# Reading a Charged Groove: A Minibinder Against a Nucleotidyltransferase Family Protein

The surface to be covered here is a patchwork: a helix with greasy aromatic and aliphatic side chains along one face, acidic side chains close beside them, and the exposed edge of a strand next door. It belongs to a nucleotidyltransferase family protein from Phaeodactylibacter sp., and the sequence shown may be only one domain of it. Enzymes of this family transfer nucleotides onto other molecules.

The binder is a small helical protein of 81 residues. Structures and outcomes alike are computational estimates, whether they show a gain, a loss or no change; nothing here is measured.

Target sequence: MLQEKRPWKEPDIGSKPLYLWIESKIKMEATIKLNKERILGFLENHKADLRRYKVRTIGLFGSYSRGEENNASDIDLLVEYETGQKTFDNFIGLIDYLEKSWGKSVELVTRESASKYILPYIEKEVEYVEVFH

Starting binder sequence: NKKALKLFEELFEKYSNSPESILKIIDIIESYYDEGSKKAKRFRRAKRILRRKAKRVEKRGEPFEQFKERAKELVELILEQ

The two are predicted to dock like this:
Amino acid sequence: MLQEKRPWKEPDIGSKPLYLWIESKIKMEATIKLNKERILGFLENHKADLRRYKVRTIGLFGSYSRGEENNASDIDLLVEYETGQKTFDNFIGLIDYLEKSWGKSVELVTRESASKYILPYIEKEVEYVEVFH
Amino acid sequence: NKKALKLFEELFEKYSNSPESILKIIDIIESYYDEGSKKAKRFRRAKRILRRKAKRVEKRGEPFEQFKERAKELVELILEQ
Repeated sequence: MLQEKRPWKEPDIGSKPLYLWIESKIKMEATIKLNKERILGFLENHKADLRRYKVRTIGLFGSYSRGEENNASDIDLLVEYETGQKTFDNFIGLIDYLEKSWGKSVELVTRESASKYILPYIEKEVEYVEVFH
Repeated sequence: NKKALKLFEELFEKYSNSPESILKIIDIIESYYDEGSKKAKRFRRAKRILRRKAKRVEKRGEPFEQFKERAKELVELILEQ
């Protein structure tokens, strides 16, 4: 809590700790802990945005899919693009969009470029959201 | 772009043994493009992504092969566009 290190004589906001409390509530709400259900729900509810990046399907795997995540965990996603639409801008744009939305690092694996030795293990735990119409 | 892609593949085959060496290869390829060009901007963006991933290899023990695959993927997307 940064409140304890600050000089506490300046605000006339009615209560010295009040505006810090309000700021911490806003930050706490913005950093509500992500889990599998919240990530899948976000993807389900934002398909229009995902289509802007030409995503056909997107699936969650890794620690978040298994319920084994911690605060340092990345969000691992398996992505299939519309045919011919895996471009640098779509790939990086999607990463930027999702990282901004969740405040966490995102690792995108493209189905077509995934290692044939790793893909079967991803497939065992991946949970898909269909974006394609 | 065909010449740059061929050079990248040759350097990558011979010298892609660490995140640091791969980032140096990308610097070499990037140097062929003007700093304000679209490709140079894409290389800078790719390097930011890769530097973050390199830290995960170093600090979290993520497999180097994942870094290697991502680096090749990003460079090829830049050069094949």

On the target, F88, F91 and I92 form the greasy patch. D89, D96 and E99 supply negative charge on the helices, and D74, D76 and E107 add more nearby. The strand running through L108 and T110 leads to a polar stretch around S113 and S115.

The starting binder meets this surface with helices 3 and 4. Helix 3 brings a row of basic residues, including R42, R45, R52, K53 and R56, while helix 4 brings R70, E73, L74 and L77. The incumbent is the best design so far. Each trial changes it, and a variant takes its place only if it is predicted to bind better. Before reading each trial, try to guess the result from the heading.

## Trial 1: R45H

Logged R45H. Predicted affinity for the target: maintained. The incumbent stays.

Binder residue 45 sits on helix 3, where the arginine packs against the target's I92 and forms a salt bridge with D96. The histidine keeps the I92 packing and replaces the salt bridge with a hydrogen bond to D96. A polar partner for the acid probably remains good enough here, even without the arginine's full charge.

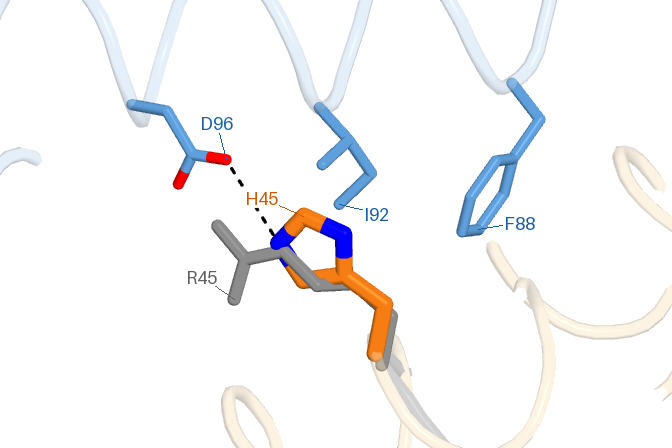
Close-up of R45H, with the old side chain in gray, the new one in orange and the target's F88, I92 and D96 in blue. Each close-up shows one of several predicted models, with close polar atoms joined by dashes; the text goes by what most predictions agree on, which may be fewer bonds.

## Trial 2: R60K

Applied to the incumbent, R60K is predicted to be binding-neutral. The incumbent stays.

Binder residue 60 lies near the end of helix 3. The arginine has no steady contact with the target, and the lysine only grazes the target's A72. Both side chains are positively charged, so the mutation changes little in chemistry as well as in contact.

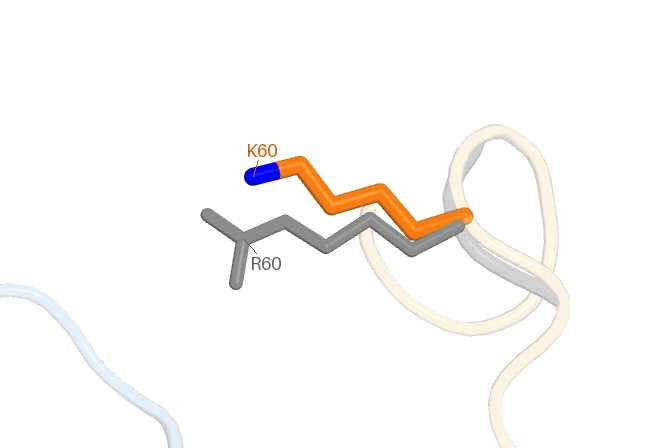
Close-up of R60K, with the old binder laid onto the new pose and no target residue close enough to be drawn.

## Trial 3: R70I + L74Q

For the R70I + L74Q variant, binding to the target probably improves, and by a large margin. It becomes the incumbent.

Both positions are on helix 4. R70 packs on the target's F91, pairs with E107 and hydrogen-bonds to the backbone of L108; I70 has only slight contact with V109 and S113. L74 packs on F88, F91 and I92, and Q74 keeps the two phenylalanines.

Locally, that looks like a loss. But the whole binder shifts: its R52 now also pairs with E107 and reaches the backbone of V106, and its R56 pairs with D76 as well as D74. The stronger charge pairing on helix 3 may account for the gain. The two mutations arrive together, so neither can claim the credit.

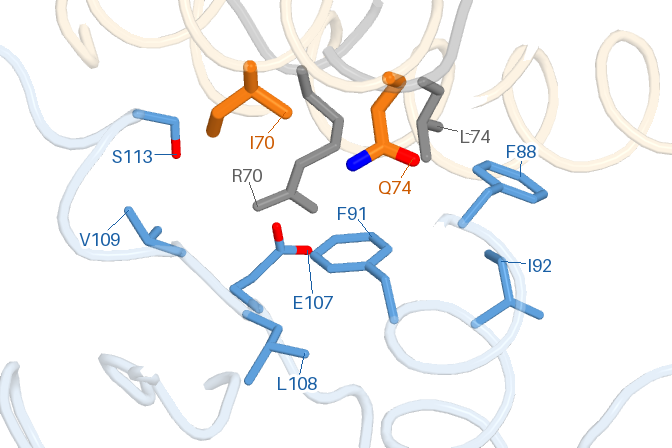
Close-up of R70I and L74Q, with the target's F88, F91, I92, E107, L108, V109 and S113.

## Trial 4: E65T + E69L

According to the prediction, the E65T + E69L variant binds the target worse than the incumbent, which stays.

These binder residues are on helix 4, facing the target's polar serine stretch. Residue 65 touches S115 only lightly, as glutamate or as threonine. E69 packs on S113, and L69 packs on both S113 and S115. More contact does not bring better predicted binding, perhaps because a greasy leucine is a poor match for serines. The pair is not separated, so the blame cannot be assigned.

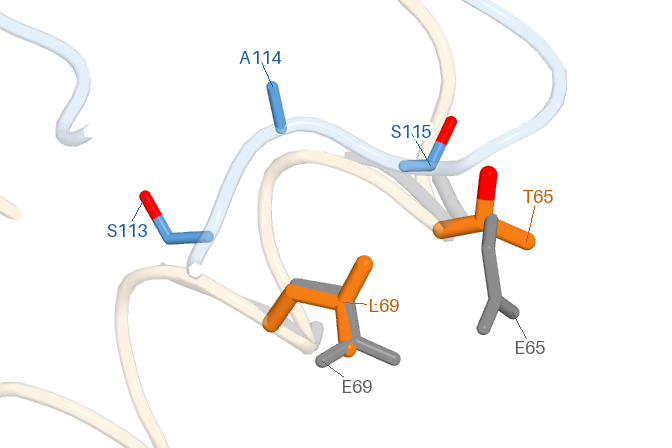
Close-up of E69L and E65T, with the target's S113, A114 and S115.

## Trial 5: I70Q

Logged I70Q. Predicted affinity for the target: improved. The variant becomes the incumbent.

This is a single mutation, so the effect belongs to residue 70 alone. The isoleucine on helix 4 has slight contact with the target's V109 and S113. The glutamine also makes only light contacts, now spread over F91, L108, V109 and S113. A neutral polar side chain plausibly sits more comfortably than a greasy one beside S113 and the strand. The contacts are weak, though, so they explain the gain only in part.

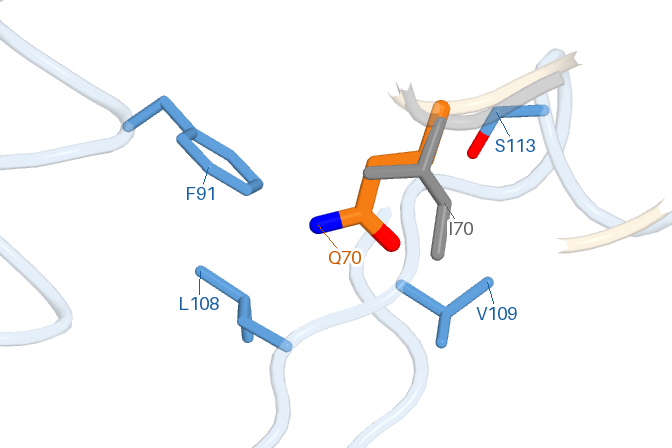
Close-up of I70Q, with the target's F91, L108, V109 and S113.

## Trial 6: R52E + E73Y

Applied to the incumbent, R52E + E73Y is predicted to disfavor binding strongly. The incumbent stays.

In the incumbent, R52 on helix 3 pairs with the target's E99 and E107, packs on S105 and hydrogen-bonds to the backbone of V106. E73 on helix 4 pairs with K86 and hydrogen-bonds to T110. For the variant, the model settles on no reliable placement, so there are no new contacts to read. R52E sets a negative charge among negative charges, a likely source of repulsion, though the loss of E73 may also contribute.

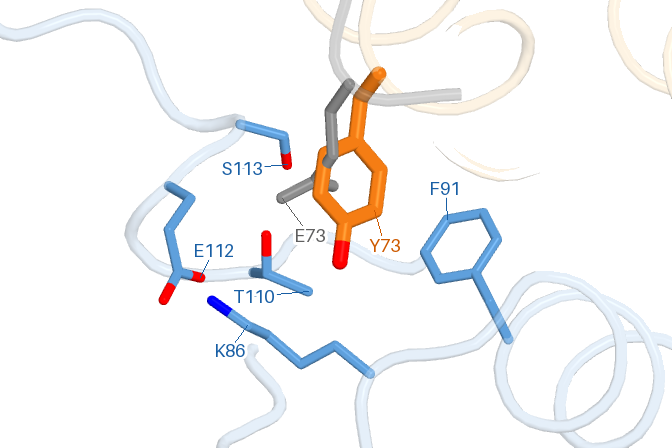
Close-up of E73Y, with the target's K86, F91, T110, E112 and S113.

## Trial 7: A54K + Q66G

For the A54K + Q66G variant, binding to the target probably deteriorates, and severely. The incumbent stays.

A54, on helix 3, has no steady contact with the target. Q66, on helix 4, is busy: it hydrogen-bonds to the backbone of S113 and S115 and to the side chain of S115, and it packs on I118. Glycine has no side chain to do any of this, which may be why the predicted complex loses its dependable pose. A54K is still an untested suspect, since it never appears alone.

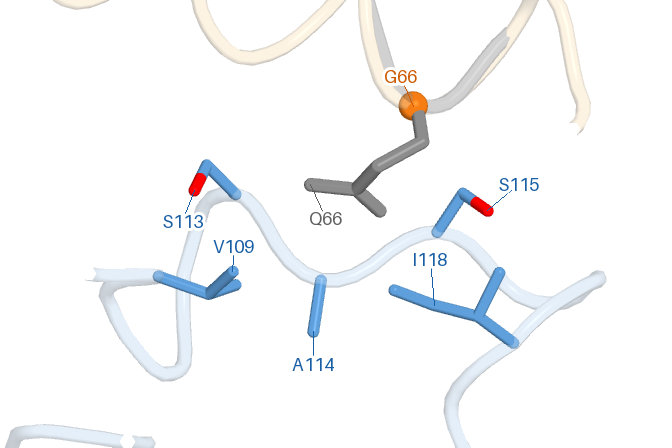
Close-up of Q66G, with the variant laid onto the earlier design's pose and the target's V109, S113, A114, S115 and I118.

## Trial 8: R56M + E69K

According to the prediction, the R56M + E69K variant binds the target far worse than the incumbent, which stays.

R56 on helix 3 pairs with the target's D74 and D76 and packs on E107. E69 on helix 4 packs on S113. The variant has no trustworthy docked arrangement. Methionine is uncharged and cannot answer a cluster of acids, so R56M is a reasonable suspect, but E69K changes at the same time.

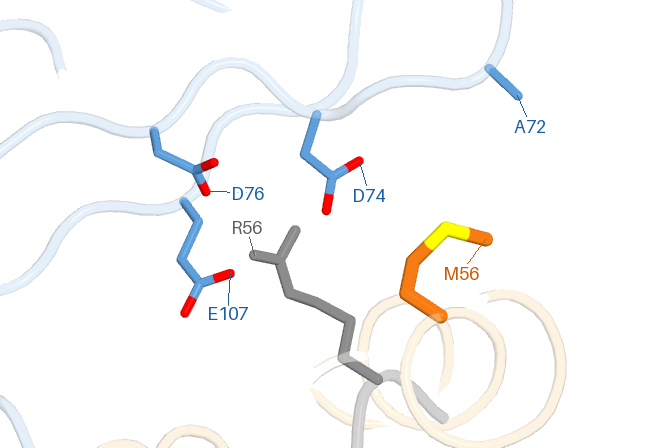
Close-up of R56M, with the target's A72, D74, D76 and E107.

## Trial 9: R52T + E73T

Logged R52T + E73T. Predicted affinity for the target: much worsened. The incumbent stays.

The positions are those of trial 6, now with a small, neutral, polar residue at each. Again the model finds no pose it can stand behind. Repulsion cannot be the whole story this time, because threonine carries no charge. Losing the salt bridges, from R52 to the target's E99 and E107 and from E73 to K86, is the likelier common thread. Which loss matters more is unresolved.

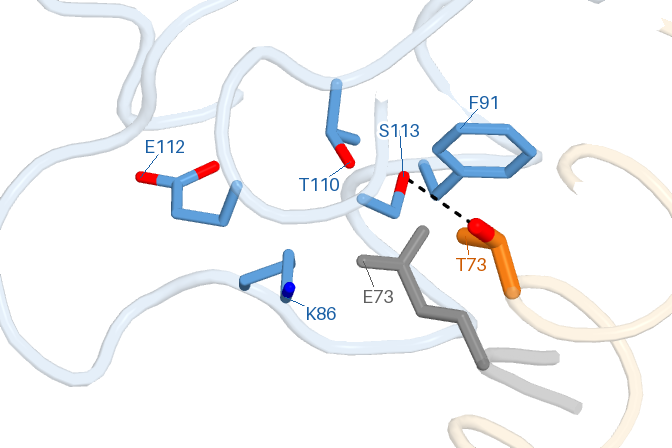
Close-up of E73T, with the target's K86, F91, T110, E112 and S113.

## Trial 10: R56Q + E69Q

Applied to the incumbent, R56Q + E69Q is predicted to disfavor binding by a wide margin. The incumbent stays.

This revisits the pair from trial 8 with glutamine at both positions. Glutamine is polar, unlike methionine, yet the predicted placement is just as unreliable. Polarity without positive charge may not be enough opposite the target's D74 and D76. As before, the change at residue 69, which sits against S113, keeps that inference tentative.

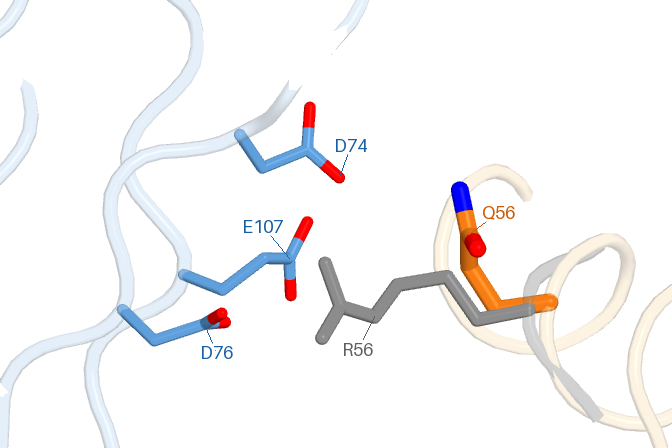
Close-up of R56Q, with the variant laid onto the earlier design's pose and the target's D74, D76 and E107.

## Trial 11: Y33F

For the Y33F variant, binding to the target probably persists unchanged. The incumbent stays.

Binder residue 33 is in a loop, with no steady target contact as tyrosine or as phenylalanine. The mutation removes a hydroxyl group that is not touching the target, so a flat result is unsurprising.

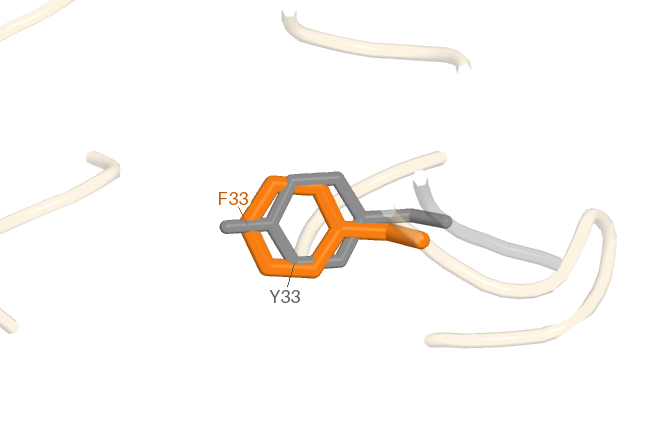
Close-up of Y33F, with no target residue close enough to be drawn.

## Trial 12: A46L

According to the prediction, the A46L variant binds the target better than the incumbent, and it takes over that role.

Residue 46 is on helix 3 and packs on the target's F88 both before and after. Leucine offers a larger greasy surface to the aromatic ring, which probably helps. Elsewhere, the binder's I49 now packs on I92 and Q70 hydrogen-bonds to the backbone of L108, while L77 lets go of F88 and Q81 lets go of T87. As a single mutation, A46L owns the whole net effect.

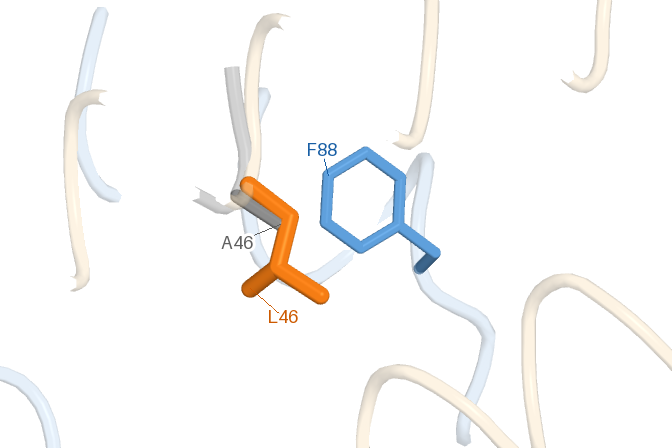
Close-up of A46L, with the target's F88.

## Trial 13: R45P + Q66E

Logged R45P + Q66E. Predicted affinity for the target: much worsened. The incumbent stays.

P45 still packs on the target's F88 and I92 but loses the salt bridge with D96, which the binder's R48 picks up. E66 still packs on I118 but loses the hydrogen bonds to S113 and S115. Since R45H alone is neutral in trial 1, the trouble at 45 may be proline itself, which fits poorly inside a helix. Q66E could be just as responsible.

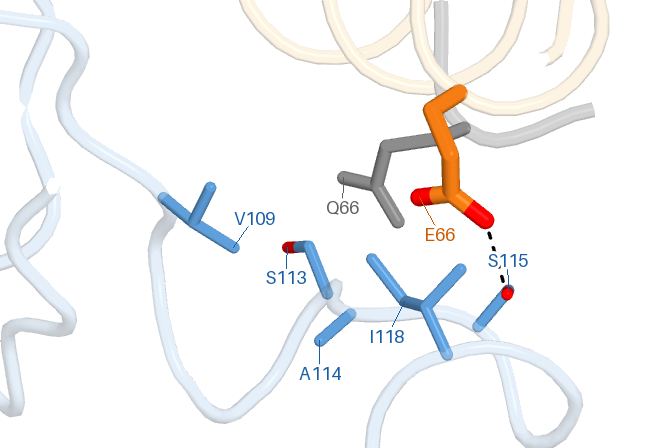
Close-up of Q66E, with the target's V109, S113, A114, S115 and I118.

## Trial 14: R42E + R52G

Applied to the incumbent, R42E + R52G is predicted to disfavor binding severely. The incumbent stays.

Both positions are on helix 3. R42 packs on the target's F88 and pairs with D89; R52 pairs with E99 and E107. Glutamate at 42 would face an acid, and glycine at 52 offers no side chain at all. The variant has no believable pose, and two basic anchors vanish together, so their shares cannot be told apart.

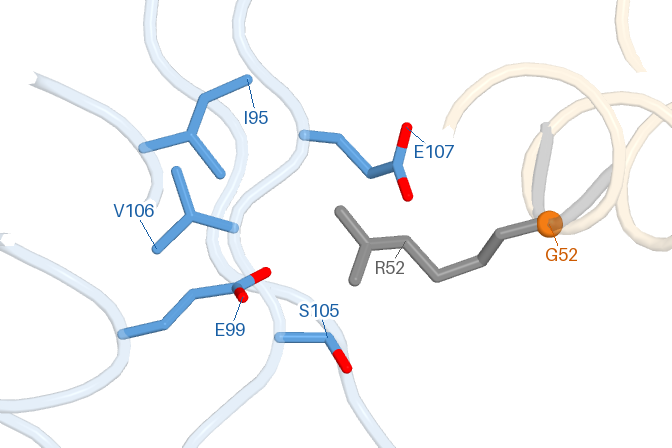
Close-up of R52G, with the variant laid onto the earlier design's pose and the target's I95, E99, S105, V106 and E107.

## Trial 15: R45Y + R52H

For the R45Y + R52H variant, binding to the target probably deteriorates, again by a large margin. The incumbent stays.

R45 pairs with the target's D96 and packs on F88 and I92; R52 holds E99 and E107. The model offers no firm pose for the variant. Histidine is tolerated at 45 in trial 1, but at 52 it is shorter than arginine and usually carries little charge, so it may not replace what is lost. Tyrosine at 45 is a second possible cause.

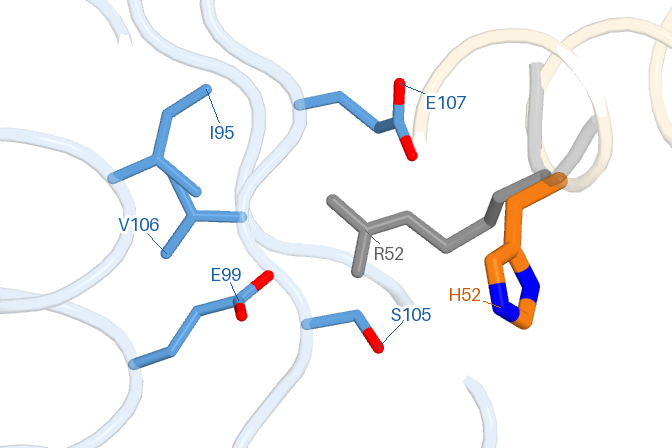
Close-up of R52H, with the variant laid onto the earlier design's pose and the target's I95, E99, S105, V106 and E107.

## Trial 16: R52N + R56N

According to the prediction, the R52N + R56N variant binds the target far worse than the incumbent, which stays.

Here the contacts can be followed. N52 keeps only a glancing touch on the target's S105. N56 hydrogen-bonds to D74 and E107 but forms no salt bridge. The binder's R60 moves in to pair with D76, which evidently does not compensate. Asparagine is short and neutral, so it probably answers these acids too weakly. Whether one position dominates is unknown.

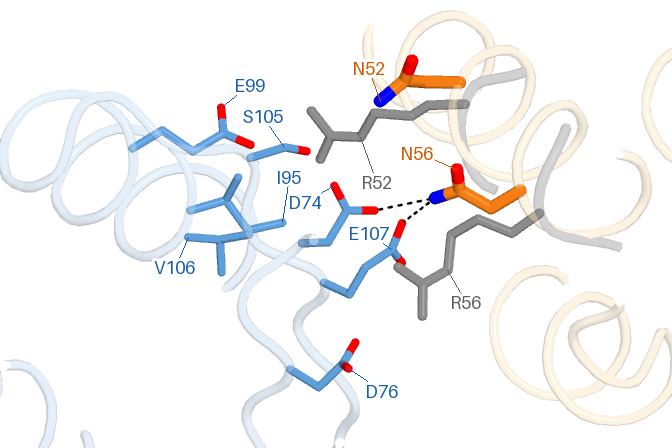
Close-up of R56N and R52N, with the target's D74, D76, I95, E99, S105, V106 and E107.

## Trial 17: I26V + Q74L

Logged I26V + Q74L. Predicted affinity for the target: improved. The variant becomes the incumbent.

Residue 26 is on helix 2 and has no steady target contact before or after. On helix 4, Q74 packs on the target's F88 and F91, while L74 packs on F91 alone. The binder's L77 regains F88, and K53 gains a hydrogen bond to the backbone of L108 as Q70 gives one up. A greasy leucine suits an aromatic neighbor, which makes Q74L the more natural explanation, but I26V is not ruled out.

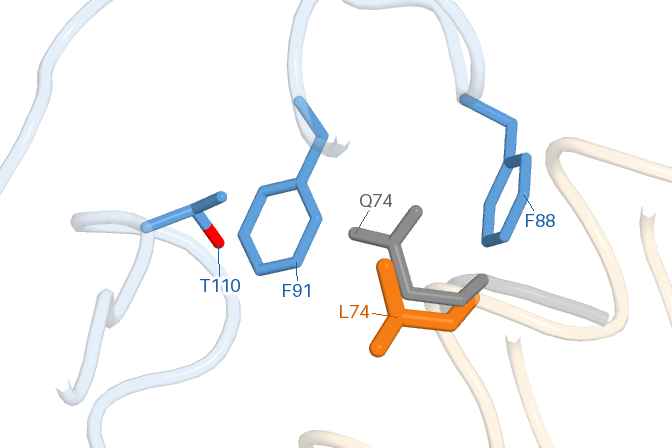
Close-up of Q74L, with the target's F88, F91 and T110.

## The best design

The incumbent after trial 17 is the overall best, predicted to bind far better than the starting design. Residue 74 is back to its original leucine, so the net changes are I26V, A46L and R70Q.

Final binder sequence: NKKALKLFEELFEKYSNSPESILKIVDIIESYYDEGSKKAKRFRRLKRILRRKAKRVEKRGEPFEQFKEQAKELVELILEQ

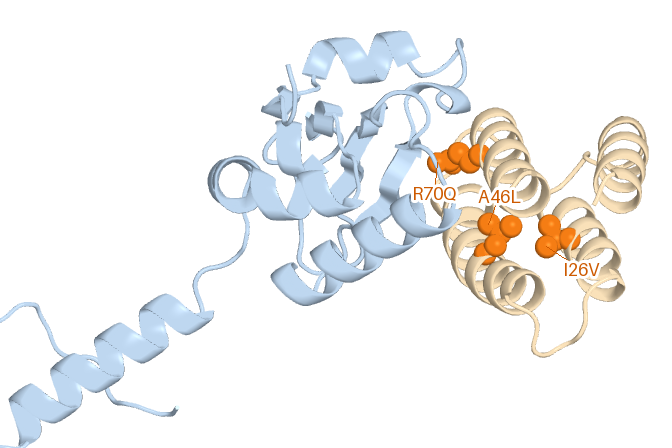
The whole final complex, with the target in pale blue, the binder in pale orange and the side chains that differ from the start as orange spheres.

## What this target wants from a binder

The predictions favor a helix 3 that keeps its positive charge facing the target's acids. Position 52 gives the most consistent signal: glutamate, threonine, glycine, histidine and asparagine all accompany a large predicted loss. Position 56 behaves similarly with methionine, glutamine and asparagine. Every one of those variants carries a second mutation, so the case for arginine at both positions is strong but indirect. Position 45 is more forgiving, since histidine alone is neutral there; proline and tyrosine appear only in failing pairs. R42 is best left basic, on thinner evidence.

Against the greasy patch, the predictions favor leucine at 46, facing F88, and this rests on a single mutation. Leucine at 74 also looks suitable beside F91. The evidence there is mixed, because both swaps at that position, in opposite directions, come with predicted gains and with partner mutations.

Near the strand and the serines, the predictions favor polar side chains. Glutamine at 70 beats isoleucine in a clean comparison. Glutamine at 66 and glutamate at 69 and 73 are worth keeping, although every test of them is paired with another change.

What to avoid is acidic or neutral replacements for the arginines facing acids, and proline within the interface helix. Positions 33 and 60, away from steady contact, tolerate the conservative swaps tried and offer little to gain from them.